# Tuning a nanobody against a UPF0033 domain

The target is a bacterial UPF0033 domain-containing protein: MHDVTATLDITREVCPMTYVRTKLKLESLGSGAVLEVFLKGSEPLKNVPRSAREEGHEVLALEPRPDGTHRLLLRKQGR

The starting binder is a 126-residue nanobody: EVQLLESGGGEVQPGGSLRLSCAASGFTLSSADMSWYRQAPGKQREWVSTIDSDGDTYYAESVKGRFTISRDNAKNTLYLQMSSLRAEDTAVYYCAAALIYFRGSSPYGVTIKKYWGQGTLVTVKP

The two are predicted to dock like this:
Amino acid sequence: MHDVTATLDITREVCPMTYVRTKLKLESLGSGAVLEVFLKGSEPLKNVPRSAREEGHEVLALEPRPDGTHRLLLRKQGR
Amino acid sequence: EVQLLESGGGEVQPGGSLRLSCAASGFTLSSADMSWYRQAPGKQREWVSTIDSDGDTYYAESVKGRFTISRDNAKNTLYLQMSSLRAEDTAVYYCAAALIYFRGSSPYGVTIKKYWGQGTLVTVKP
Repeated sequence: MHDVTATLDITREVCPMTYVRTKLKLESLGSGAVLEVFLKGSEPLKNVPRSAREEGHEVLALEPRPDGTHRLLLRKQGR
Repeated sequence: EVQLLESGGGEVQPGGSLRLSCAASGFTLSSADMSWYRQAPGKQREWVSTIDSDGDTYYAESVKGRFTISRDNAKNTLYLQMSSLRAEDTAVYYCAAALIYFRGSSPYGVTIKKYWGQGTLVTVKP
């Protein structure tokens, strides 16, 4: 169980704005912050966690929800 | 030209309050994620609070319940209301803006530029 610092809903976004909005939010938070991201669709499910990991962030959880969306938890790493 | 100018710092007794301001120019403040950071002597700069372009607010655990971030879009000004101040809140406080710029070379080729003010000193007396 993780205390969430911020929440971002990108369930209505499409590439590239899905990751762009996630990256902006992570840049706007402090190291160690936990970002909760709601996302939908096969492309964001693959690309957002992958891109976050490539930038050095930690994926804490990725869970399906009853409404067909997913809940992604990211921990901002680095500075 | 993007500019951020902090003001409102000063000396205060423990338990006191201060309001910091950050006047923004060269961009529309409500179109950016706006943040406060602070740096105590001999320490690394740490994140304090963010208000995003949607108006949602986020706080570092160390300041939750004591600090409130807000903005006045008509004045293009960001605020930090600090209450219940403690000695450990002594620091230079910086206003920051995160802006998105598109480079156009790739669907993922965006640049986020972060702009900083010069800082305003807050001293909480022992």

The site centres on a helical stretch of the target, where hydrophobic Met17, Val20 and Leu24 lie among charged Arg21, Lys23, Lys25 and Glu27. The nanobody's third binding loop, CDR3, runs along it, while CDR1, CDR2 and the framework gather around target Ser28 and Leu29.

Numbering is sequential along each chain, with no antibody scheme applied. Every structure and binding outcome here is computed, not measured. Each variant is built on the best design so far, called the baseline.

## 1. D52E

Is this binder improved by D52E?

Prediction: It appears not; binding worsens.

Asp52 in CDR2 forms a salt bridge with target Lys25. Glutamate keeps the charge, but the variant has no reliable modelled pose. Its extra carbon may spoil the spacing.

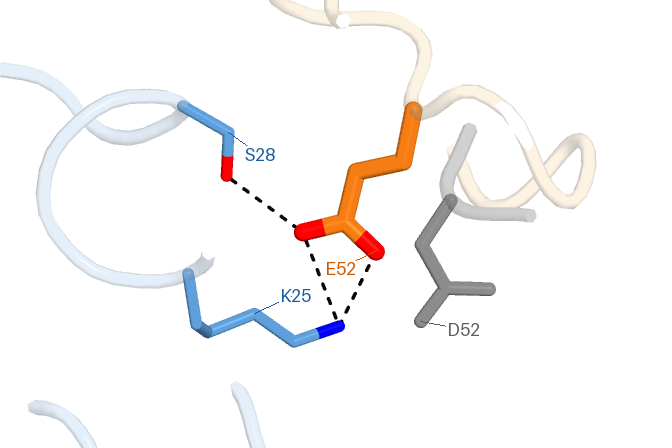
D52E beside target Lys25 and Ser28, with the old side chain gray, the new one orange and target residues blue. The close-ups each come from a single predicted structure, whose polar contacts are dashed; the text follows the consensus of the predictions, so the two can differ.

## 2. D52E and I112V

How does D52E with I112V stack up against the baseline?

Prediction: Behind it.

Ile112 in CDR3 rests against target Lys23, Leu24 and Glu27, and valine has less reach. The new contacts are uncertain, however, and D52E already hurts alone, so valine's effect is unclear.

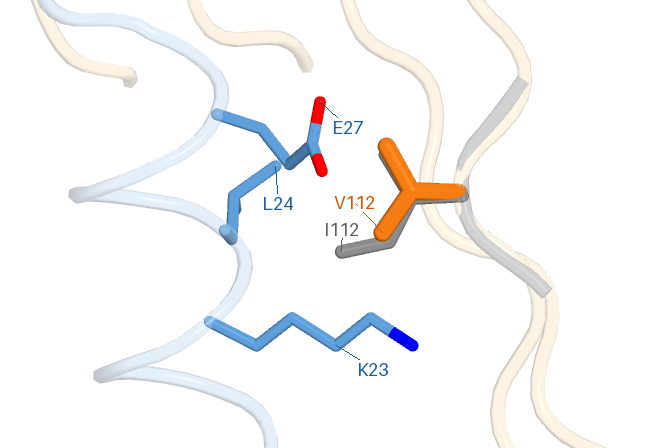
I112V overlaid on the earlier pose, with target Lys23, Leu24 and Glu27.

## 3. T50Q and A98Y

Might the T50Q and A98Y variant bind more poorly?

Prediction: Yes, poorer binding is expected.

Thr50 in CDR2 hydrogen-bonds to the target's Ser28 backbone, while Ala98 in CDR3 grazes Leu24 and Ser28. The variant cannot be placed confidently, perhaps because one or both larger side chains crowd the helix.

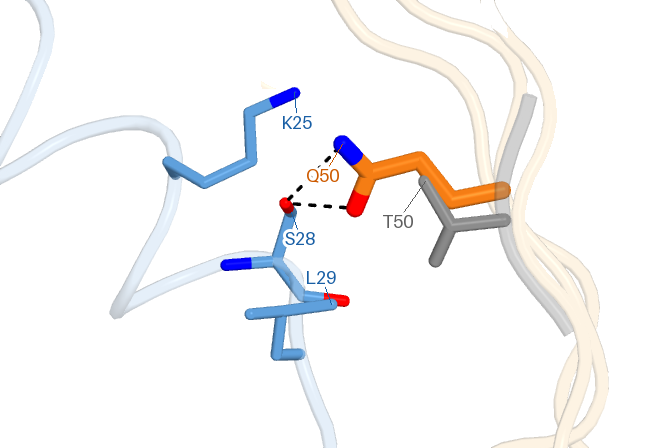
T50Q near target Lys25, Ser28 and Leu29.

## 4. Y108H and I112M

Do Y108H and I112M make a stronger binder or a weaker one?

Prediction: A weaker one.

Tyr108 in CDR3 covers target Cys15 and Pro16. Histidine offers a smaller, more polar ring, while methionine replaces branched Ile112 with a flexible chain. Either could loosen the packing, and no dependable pose emerges.

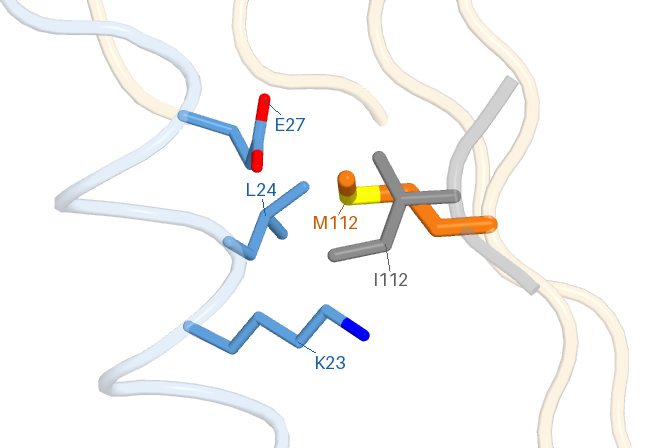
I112M with target Lys23, Leu24 and Glu27.

## 5. I100T

Does I100T improve the binder?

Prediction: Apparently not; binding weakens.

Ile100 in CDR3 sits against target Val20 and Leu24. Threonine's placement is unresolved, but a shorter side chain bearing a hydroxyl probably suits this greasy patch less well.

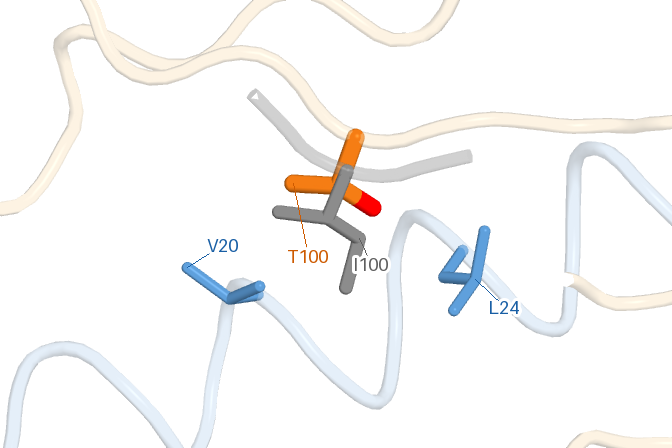
I100T beside target Val20 and Leu24.

## 6. I112R

How does I112R compare with the baseline on binding?

Prediction: It falls behind.

Binder Ile112 touches target Leu24 and its charged neighbours Lys23 and Glu27. Arginine could in principle pair with the glutamate, but no convincing arrangement appears. A compact hydrophobe may better suit the leucine and its neighbours' carbon stems.

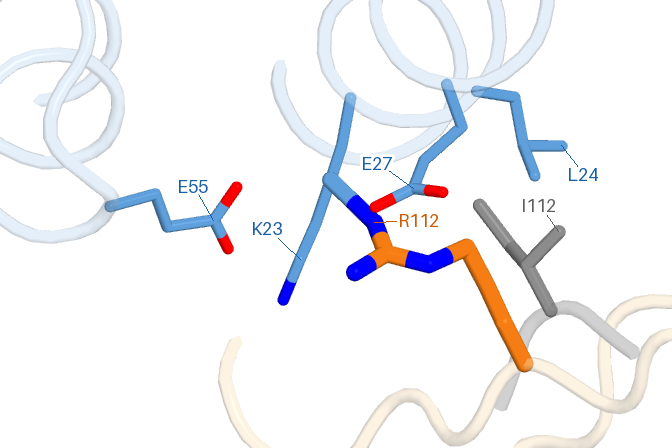
I112R among target Lys23, Leu24, Glu27 and Glu55.

## 7. I100L

Should we expect I100L to weaken binding?

Prediction: No; it should bind better.

Leucine meets target Val20 and Leu24 just as isoleucine does, while binder Ile112 loses touch with Glu27. These contacts do not explain the gain, though leucine's branching may fit more comfortably. I100L joins the baseline.

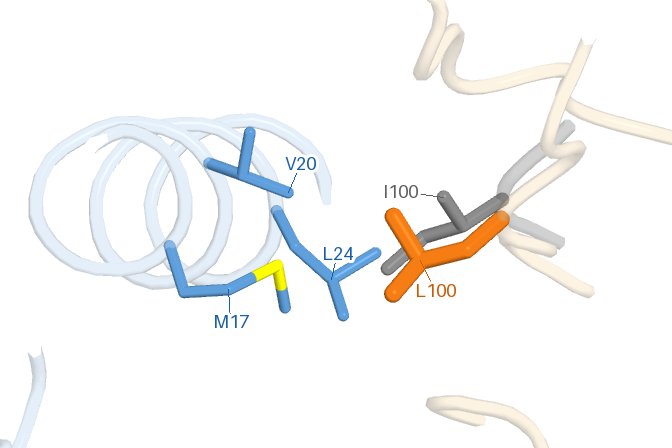
I100L with target Met17, Val20 and Leu24.

## 8. S31A

Is the S31A variant stronger or weaker than the baseline?

Prediction: Neither; it binds about equally well.

Neither serine nor alanine at this CDR1 position keeps a lasting contact with the target, which probably explains the tie. Binder Ile112 regains target Glu27, but the substitution is not kept.

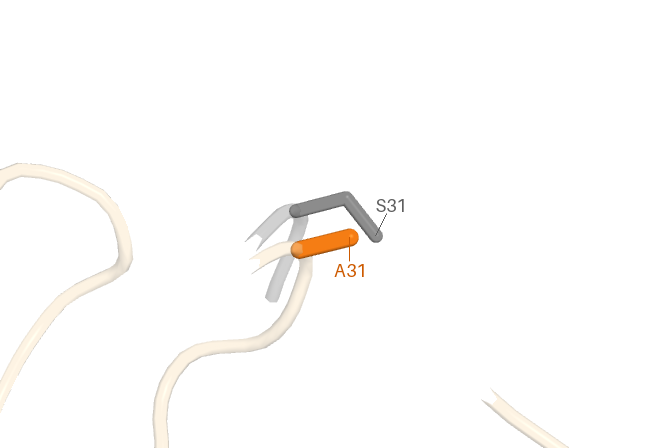
S31A, with no target residue near enough to draw.

## 9. L100E

Is the binder improved by L100E?

Prediction: It appears not; binding worsens sharply.

Binder Leu100 lies on target Val20 and Leu24, whereas glutamate leaves the pose uncertain. Burying a charge there is probably costly, consistent with the setback from polar threonine.

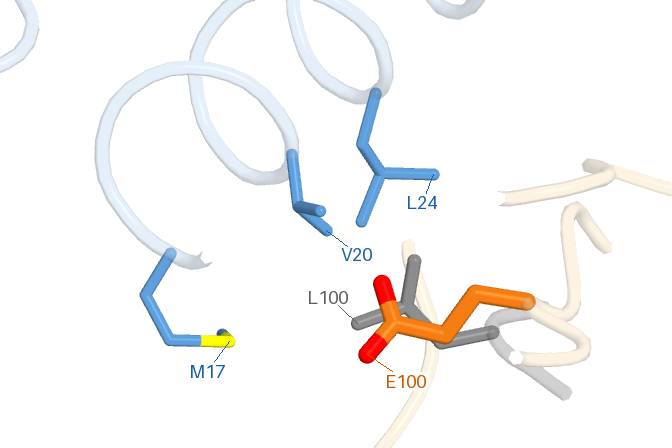
L100E near target Met17, Val20 and Leu24.

## 10. D33E and S35R

Where does D33E with S35R stand against the baseline?

Prediction: Far behind it.

In CDR1, Asp33 touches target Leu24 and hydrogen-bonds to Ser28, which binder Ser35 only brushes. The variant finds no trustworthy pose. Space may be too tight for longer side chains, though neither substitution can be singled out.

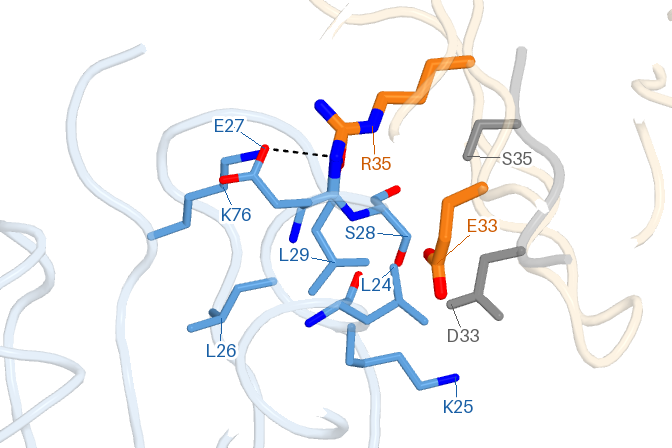
D33E and S35R with target Leu24 through Leu29, and Lys76.

## 11. V110F

Might V110F bind the target more poorly?

Prediction: No; better binding is expected.

Val110 in CDR3 reaches only target Val20. Phenylalanine also reaches Tyr19 and Lys23, and that broader packing plausibly supplies the gain. Nearby, binder Ile112 recovers target Glu27, while binder Leu100 gives up Leu24. V110F is carried forward.

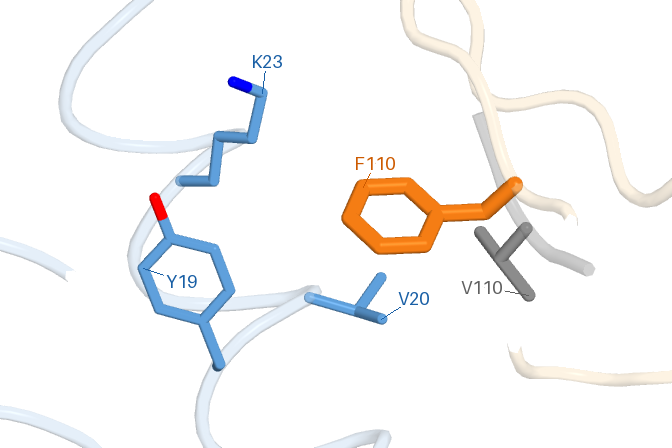
V110F beside target Tyr19, Val20 and Lys23.

## 12. D33Y and T50H

Which describes D33Y with T50H: stronger than the baseline, or weaker?

Prediction: Much weaker.

Binder Asp33 and Thr50 both hydrogen-bond to target Ser28. With rings in their place, the complex cannot be modelled reliably. Crowding is again a plausible cause, from either substitution or both.

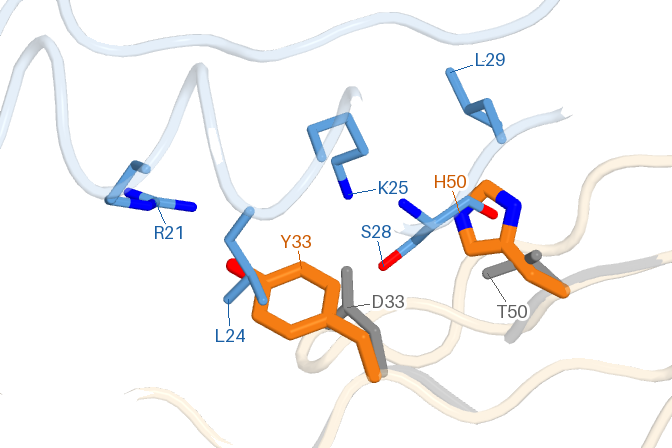
D33Y and T50H overlaid on the earlier pose, with target Arg21, Leu24, Lys25, Ser28 and Leu29.

## 13. D54Q

Does D54Q improve this binder?

Prediction: It appears not; binding is about the same.

Asp54 in CDR2 forms a salt bridge with target Arg21, while glutamine makes no stable contact. Elsewhere, binder Ser35 gains a hydrogen bond to the Ser28 backbone, and binder Tyr58 loses Leu29. The bridge may be worth little, or its loss may be offset. The baseline keeps aspartate.

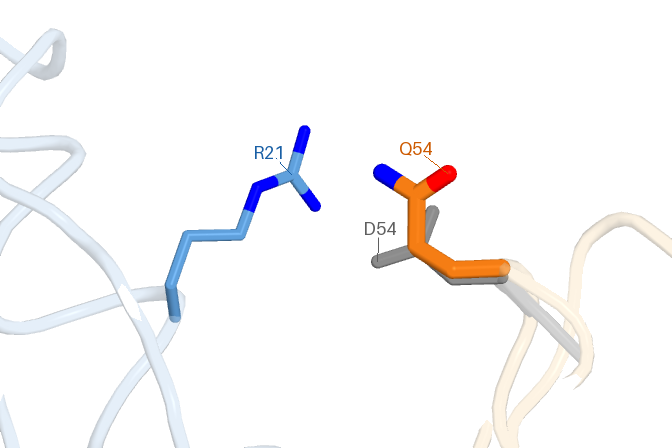
D54Q with target Arg21.

## 14. D54Y and K114D

How does D54Y with K114D measure up to the baseline?

Prediction: It trails by a wide margin.

The variant replaces both target Arg21's salt-bridge partner and CDR3's Lys114, which hydrogen-bonds to the target's Glu27 backbone. Its pose is unclear. Aspartate might repel Glu27, or tyrosine might be too bulky where glutamine is tolerated.

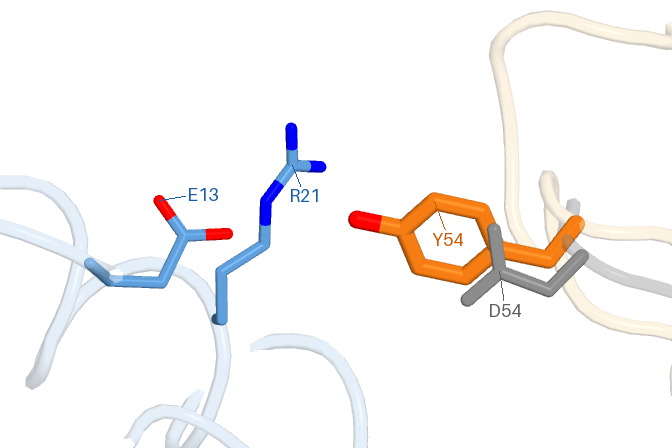
D54Y near target Glu13 and Arg21.

## 15. Y58N and A98L

Would Y58N with A98L be expected to bind more poorly?

Prediction: No; it should bind far better.

In CDR2, Asn58 retains tyrosine's contacts with target Ala6 and Leu29, adding hydrogen bonds to Lys25 and the Thr5 backbone. In CDR3, Leu98 nestles against target Leu24, Glu27 and Ser28, a surface alanine only skims.

These gains seem to outweigh the loss of hydrogen bonds from binder Asp33 and Lys114 to the target, though the credit cannot be divided. Both substitutions enter the baseline.

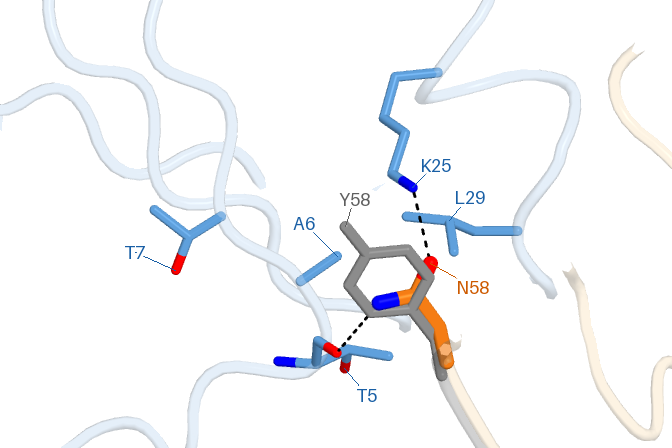
Y58N with target Thr5, Ala6, Thr7, Lys25 and Leu29.

## 16. Y108I and F110I

Do Y108I and F110I give a stronger binder or a weaker one?

Prediction: A far weaker one.

Binder Ile108 loses tyrosine's hold on target Cys15 and Pro16, and Ile110 keeps Val20 but misses Tyr19 and Lys23. Binder Leu100 regains Leu24, apparently too little to compensate. Hydrophobic character alone seems insufficient at one or both positions, and the rings stay.

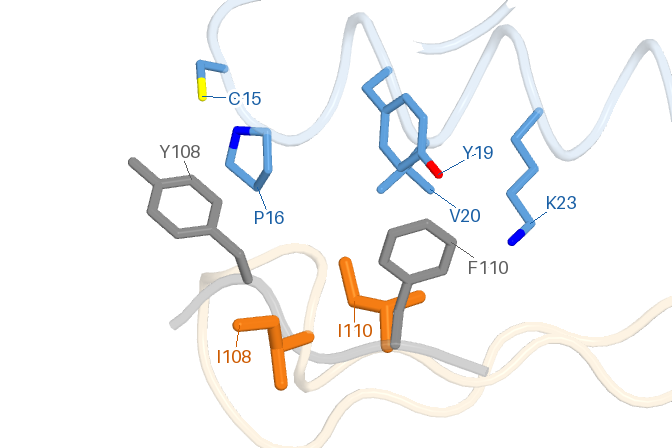
Y108I and F110I with target Cys15, Pro16, Tyr19, Val20 and Lys23.

## What this target wants

The best design carries Y58N, A98L, I100L and V110F, and is predicted to bind far better than the start, with a confidently modelled interface.

Its sequence is: EVQLLESGGGEVQPGGSLRLSCAASGFTLSSADMSWYRQAPGKQREWVSTIDSDGDTNYAESVKGRFTISRDNAKNTLYLQMSSLRAEDTAVYYCAALLLYFRGSSPYGFTIKKYWGQGTLVTVKP

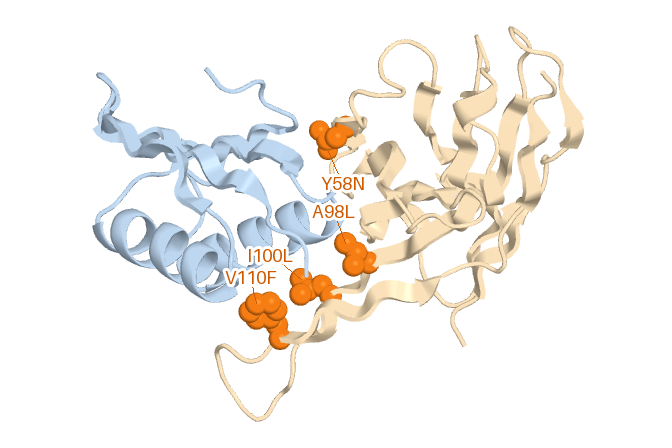
The final complex, with the target pale blue, the binder pale orange and side chains that differ from the start as orange spheres.

The predictions favor a hydrophobic CDR3 laid along the target's helical face. That means leucine at binder position 100 against Val20, and phenylalanine at 110 across Tyr19, Val20 and Lys23. Keep binder Ile112 by target Leu24, and probably Tyr108 over Cys15 and Pro16. Binder Leu98 and Asn58 are favored as a pair, one filling space by target Ser28 and the other hydrogen-bonding to Thr5 and Lys25.

Around target Ser28, the best design retains compact Asp33, Ser35 and Thr50, along with framework Trp47, which covers Thr5, Leu29 and Gly30 and is never varied. Binder Asp52 is preferred to glutamate opposite Lys25, whereas positions 31 and 54 tolerate alanine and glutamine respectively.

The predictions argue against polar or charged residues at binder position 100 and arginine at 112. On the less direct evidence of paired substitutions, they also discourage enlarging 33, 35 or 50, combining Tyr54 with Asp114, and removing both rings at 108 and 110.